# Shaping a minibinder for a dinitrogenase iron-molybdenum cofactor biosynthesis domain-containing protein from Thermotogae

Target sequence: MKIAVPVKEKSMNSIPDDRFARAKYFLIYDPETGNEEYIEPDNSVAHGAGPMAVNMLTKKGVDALIAFHLGGNAIQAIEAAGIAFYEAFVGTAKENIDAVLRKRK

Starting binder: NRILREGRREFERLAEEYAEEFRRKGGRVTPEDIEDYQARQNEIYRKYVRRLEEQLGDAALEPDPPEIVELTRIRIRAYREVMAVVREVSQ

Nothing here has been made or tested in a laboratory: all structures and binding effects are predictions.

## The binder's loop and its flanking helices

Q: What does L61R, in the binder's loop, do?

A: Predicted affinity is about the same, so the starting design stays. Leu61 rests on target Gly72 and makes backbone hydrogen bonds to Gly72 and Asn73. Arginine loses the Gly72 contacts but still bonds to Asn73, perhaps because backbone bonding depends little on the side chain.

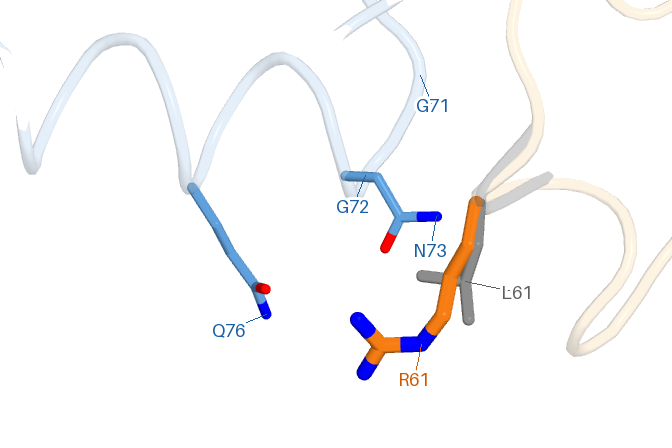
L61R near target Gly72 and Asn73, with the old side chain gray, the new one orange and target residues blue. Only one of the repeated predictions is pictured each time, with dashes for its possible hydrogen bonds; a bond that most other predictions lack is treated as absent in the text.

Q: How about P63L in the loop, with I76W in helix 3?

A: Predicted affinity is far lower, and both swaps are dropped. Pro63 lies against target Ala21 and Ala49, and Ile76 against target Ile15, Phe68 and Val90. The mutant cannot be placed reliably. Either larger side chain may crowd its site.

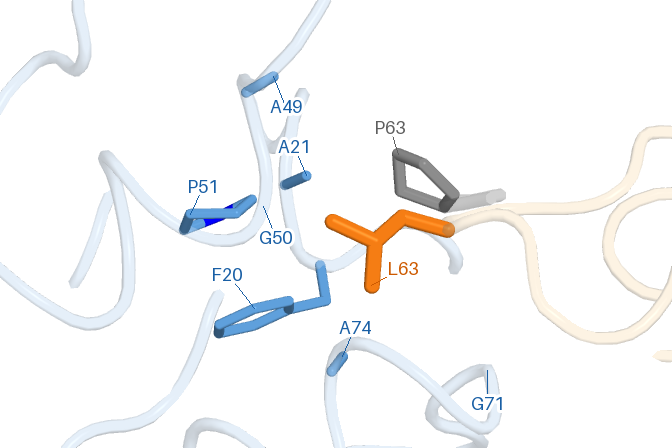
P63L near target Ala21, Ala49 and Gly50.

Q: What happens with V69W, in helix 3?

A: The mutant is much less likely to bind, by the model, and is set aside. Val69 fits against target Asp18 and Arg19. With tryptophan, no dependable binding arrangement emerges, suggesting too little room for its rings.

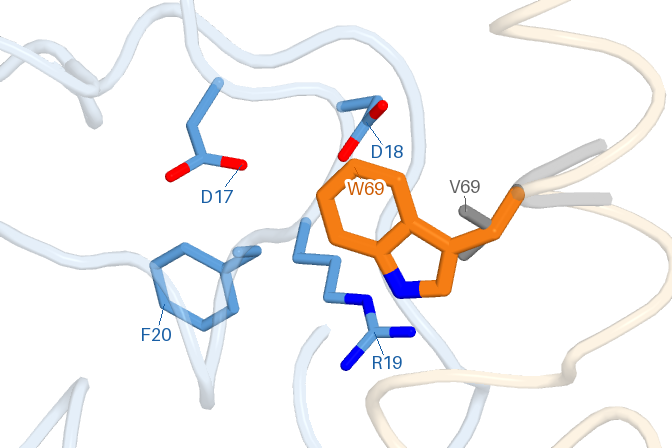
V69W near target Asp18 and Arg19, with the mutant overlaid on the earlier design's pose.

Q: How do N42Q, R46L and E53D fare together in helix 2?

A: Predicted affinity decreases, and none is kept. Asn42 only grazes target Glu87, but Arg46 forms a salt bridge with it, and Glu53 hydrogen-bonds to target His69. Leucine has no charge and aspartate has less reach. Either could matter, though the mutant's position is uncertain.

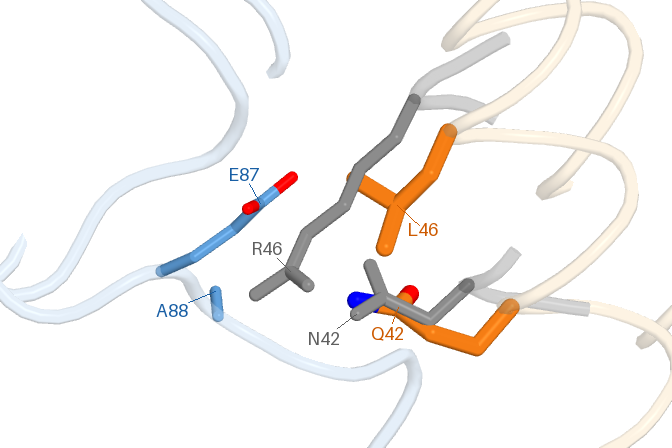
R46L and N42Q near target Glu87 and Ala88.

Q: And Y45E in helix 2, with V69F in helix 3?

A: The pair is computed to be unfavorable and is discarded. Tyr45 leans on target Phe68, and Val69 on target Asp18 and Arg19; the new contacts are unresolved. Glutamate may be repelled by target Glu87, or phenylalanine may be too bulky.

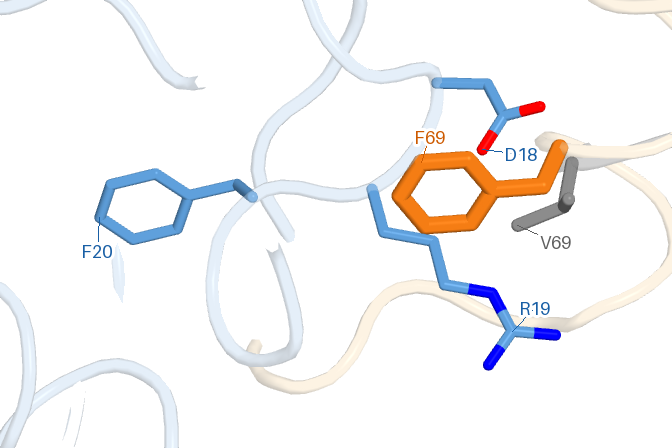
V69F near target Asp18 and Arg19, with the mutant superimposed on the earlier design's pose.

Q: What follows from A60P in the loop, plus I68L and V69I in helix 3?

A: The modelled interaction gets much weaker, so the starting design remains. Ala60 makes a backbone hydrogen bond with target Gly72, Ile68 touches target His69, and Val69 meets target Asp18 and Arg19. Proline restricts the backbone and lacks an amide hydrogen, while the other swaps reshape close packing. With no trustworthy pose, the cause stays open.

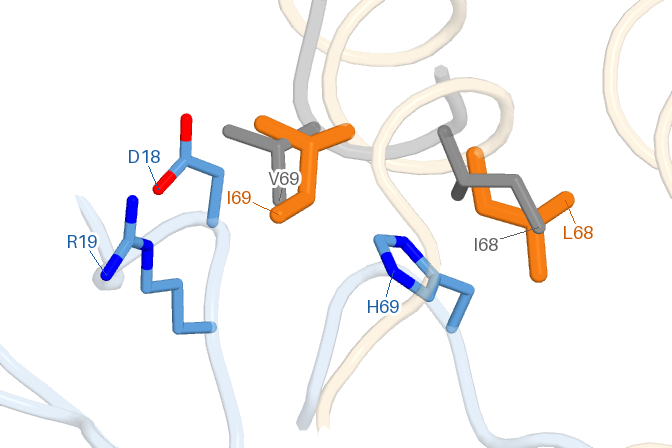
V69I and I68L near target Asp18, Arg19 and His69.

## The helices along the target's surface

Q: What does Y45K do in helix 2?

A: Predicted affinity is higher, making this the best design so far. In place of tyrosine's packing on target Phe68, lysine hydrogen-bonds to that residue's backbone and forms a salt bridge with target Glu87. Binder Gln41 and Asn42 also settle onto target Val90 and Phe89, respectively. Positive charge appears to suit this spot, which fits the earlier result with glutamate.

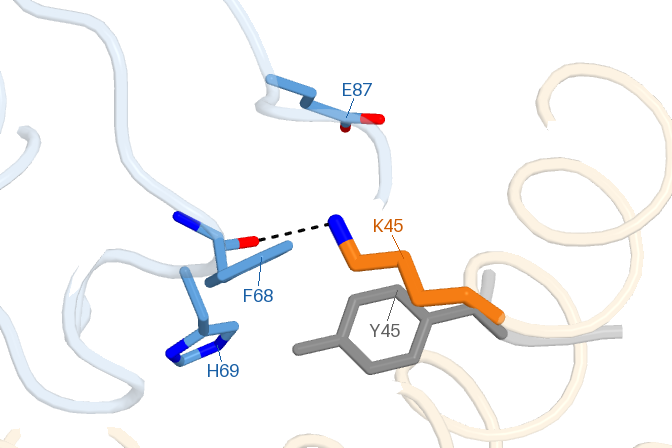
Y45K near target Phe68, His69 and Glu87.

Q: How do Y79W and R80H, in helix 3, compare?

A: The modelled interaction gets weaker, and neither swap stays. Tyr79 covers target Ile15, Val90 and Gly91, whereas tryptophan keeps only Val90. Arg80 packs against Ile15, which histidine hardly reaches. Binder Gln38 also loses its hydrogen bond to the Val90 backbone, so the disturbance seems to spread.

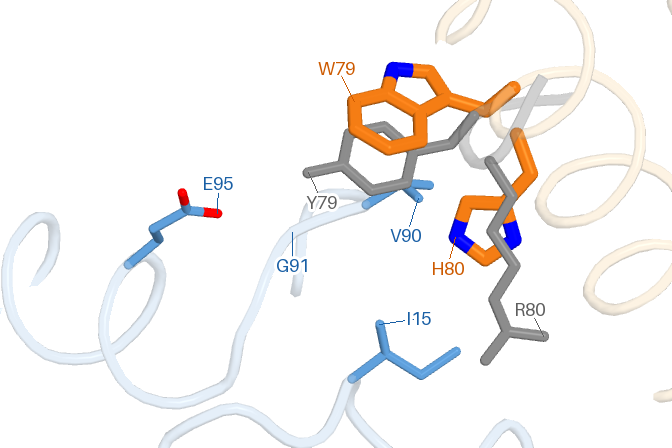
Y79W and R80H near target Ile15, Val90 and Gly91.

Q: What about R73G, in helix 3?

A: Predicted affinity increases, and the swap joins the best design so far. Binder Arg73 has a salt bridge with target Asp18, but also sits near the positive target residues Lys8 and Arg19. Glycine only brushes Asp18, while binder Asp64 gains packing on target Phe20 and Ala21. Relief from repulsion plausibly outweighs the lost bridge.

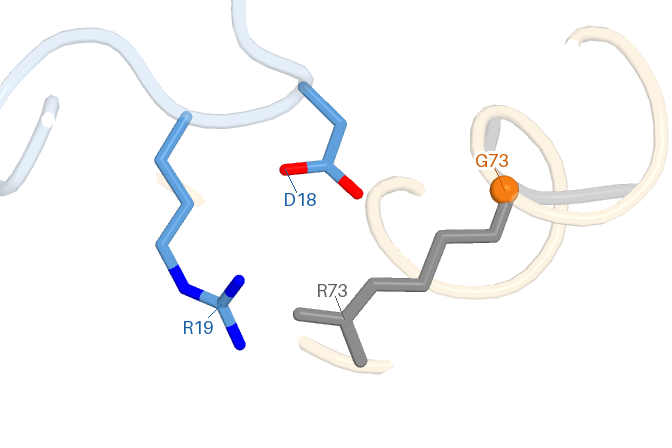
R73G near target Asp18 and Arg19.

Q: What comes of T72I, one residue earlier?

A: Predicted affinity is far lower, and this mutant is rejected. Isoleucine meets target Asp18 and Phe68, just as threonine does. Elsewhere, binder Ile76 gains contact with target Val90, while binder Gln41, Asn42 and Asp64 lose some packing. These shifts do not clearly explain so large a drop.

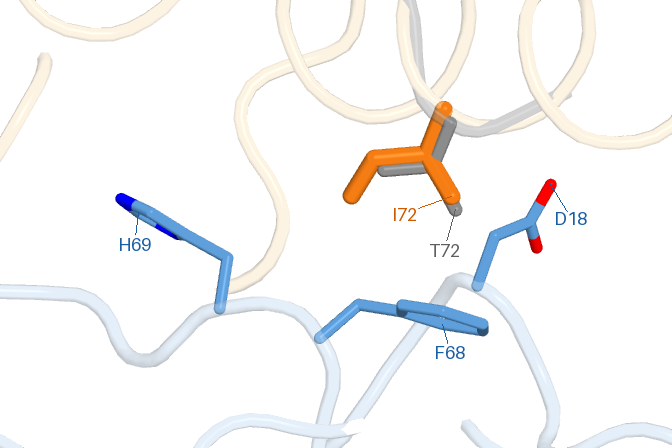
T72I near target Asp18, Phe68 and His69.

Q: How does E53R behave in helix 2?

A: By the model, it is far less likely to bind, so glutamate stays. Glu53, initially hydrogen-bonded to target His69, now touches it only lightly, yet arginine leaves the complex without a convincing pose. Since aspartate also appeared in a mutant predicted to be weaker, both length and charge may matter.

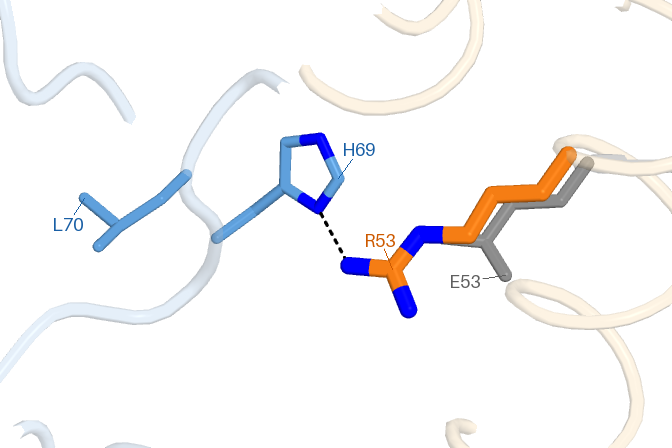
E53R near target His69 and Leu70.

Q: What if Q38R and N42Q in helix 2 accompany G73R in helix 3?

A: Predicted affinity decreases, and all three are dropped. Arg38 keeps glutamine's hydrogen bond to the target Val90 backbone and adds a salt bridge to target Glu95, but loses packing on Val90. Gln42 trades packing on target Phe89 for a hydrogen bond to target Glu87. Arg73 restores both the Asp18 bridge and the closeness to target Lys8 and Arg19, which may offset the new bonds.

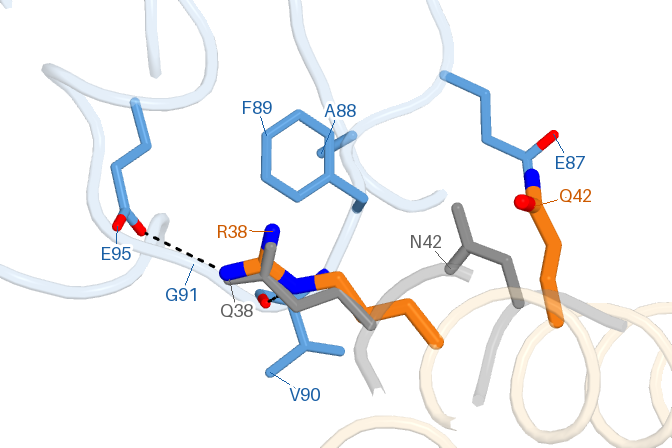
Q38R and N42Q near target Glu87, Phe89, Val90 and Glu95.

Q: And Y79Q, in helix 3?

A: This swap is computed to be strongly unfavorable and is not kept. Tyrosine's ring lies over target Ile15, Val90 and Gly91; with glutamine, the binder's placement becomes uncertain. This largely nonpolar patch seems to need a ring, though the tryptophan mutant suggests that not every ring fits.

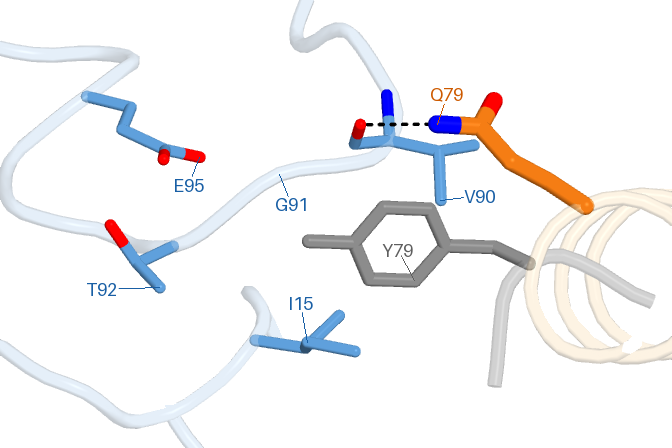
Y79Q near target Ile15, Val90 and Gly91.

## The loop and its neighboring helices revisited

Q: What do P31Q in helix 2 and P63A in the loop do?

A: The modelled interaction gets stronger, and both enter the best design so far. Binder position 31 makes no lasting target contact before or after. Pro63 rests on target Ala21, whereas alanine skims Ala21, Arg22, Ala49 and Gly50. Binder Leu61 regains a backbone hydrogen bond to target Asn73, though binder Asp64 loses some packing. A small residue may let the loop settle, but neither swap is tried alone.

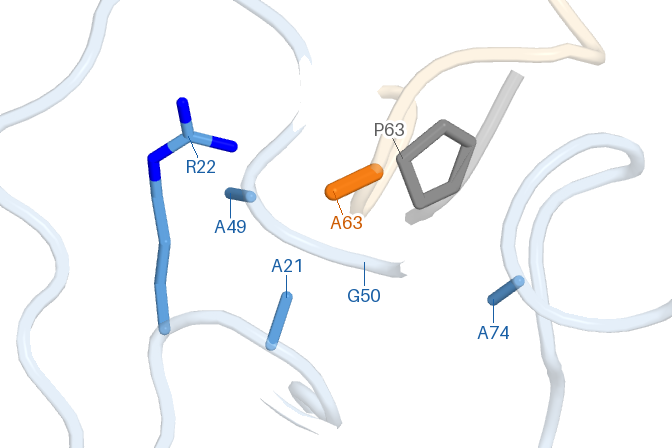
P63A near target Ala21, Arg22, Ala49 and Gly50.

Q: What happens when T72I comes with R75M and R77A, all in helix 3?

A: Predicted affinity is higher, and all three are carried forward. Ile72 keeps threonine's contacts with target Asp18 and Phe68. Arg75 touches target Val90, while methionine reaches both Val90 and Phe68. Position 77 has no steady contact either way. Methionine may complete a hydrophobic cluster with Ile72 and Ile76, but the credit belongs to the combination. The effect of T72I evidently depends on the surrounding sequence.

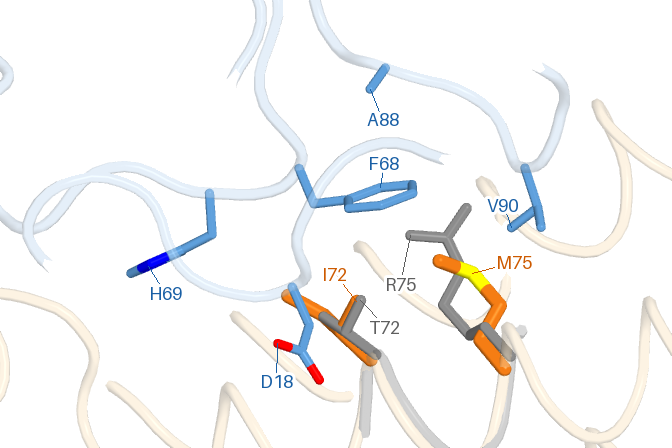
T72I and R75M near target Asp18, Phe68 and Val90.

Q: How do R46Q in helix 2, L61V in the loop and Y79F in helix 3 fare?

A: Predicted affinity decreases sharply, and none is retained. Gln46 replaces the salt bridge to target Glu87 with a hydrogen bond. Val61 loses the backbone bond to target Gly72, and binder Glu62 loses its contacts with target His47 and Gly48. Phe79 still meets target Val90 but lacks tyrosine's hydroxyl. Any of these could contribute.

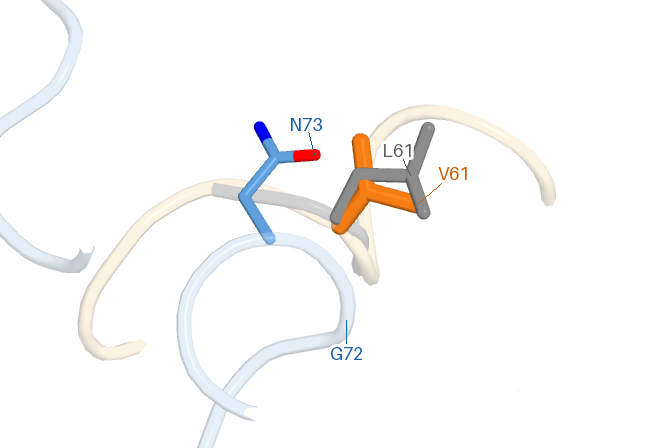
L61V near target Gly72 and Asn73.

## The whole interface

The best design overall carries P31Q, Y45K, P63A, T72I, R73G, R75M and R77A. Its predicted affinity is far higher than the starting binder's, and its interface is modelled with confidence.

Final binder: NRILREGRREFERLAEEYAEEFRRKGGRVTQEDIEDYQARQNEIKRKYVRRLEEQLGDAALEADPPEIVELIGIMIAAYREVMAVVREVSQ

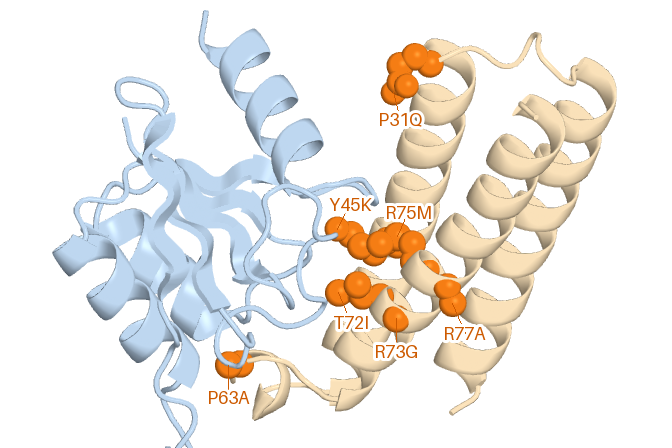
The final complex, with the target pale blue, the binder pale orange and side chains changed from the start as orange spheres.

In helix 2, the predictions favor positive Lys45 and Arg46 facing target Glu87, Gln38 bonding to the target Val90 backbone, and Glu53 beside target His69.

In the loop, they favor a small residue at 63, with Ala60 and Leu61 making backbone bonds at target Gly72 and Asn73, and Asp64 bonding to the target backbone from Phe20 to Arg22.

In helix 3, they favor compact Val69 against target Asp18 and Arg19, and hydrophobic Ile72, Met75 and Ile76 together on target Phe68. Met75, Ile76 and aromatic Tyr79 also cover target Val90.

The predictions argue against bulk at binder position 69, arginine at 53 or 73, glutamine at 79, and T72I without its accompanying swaps.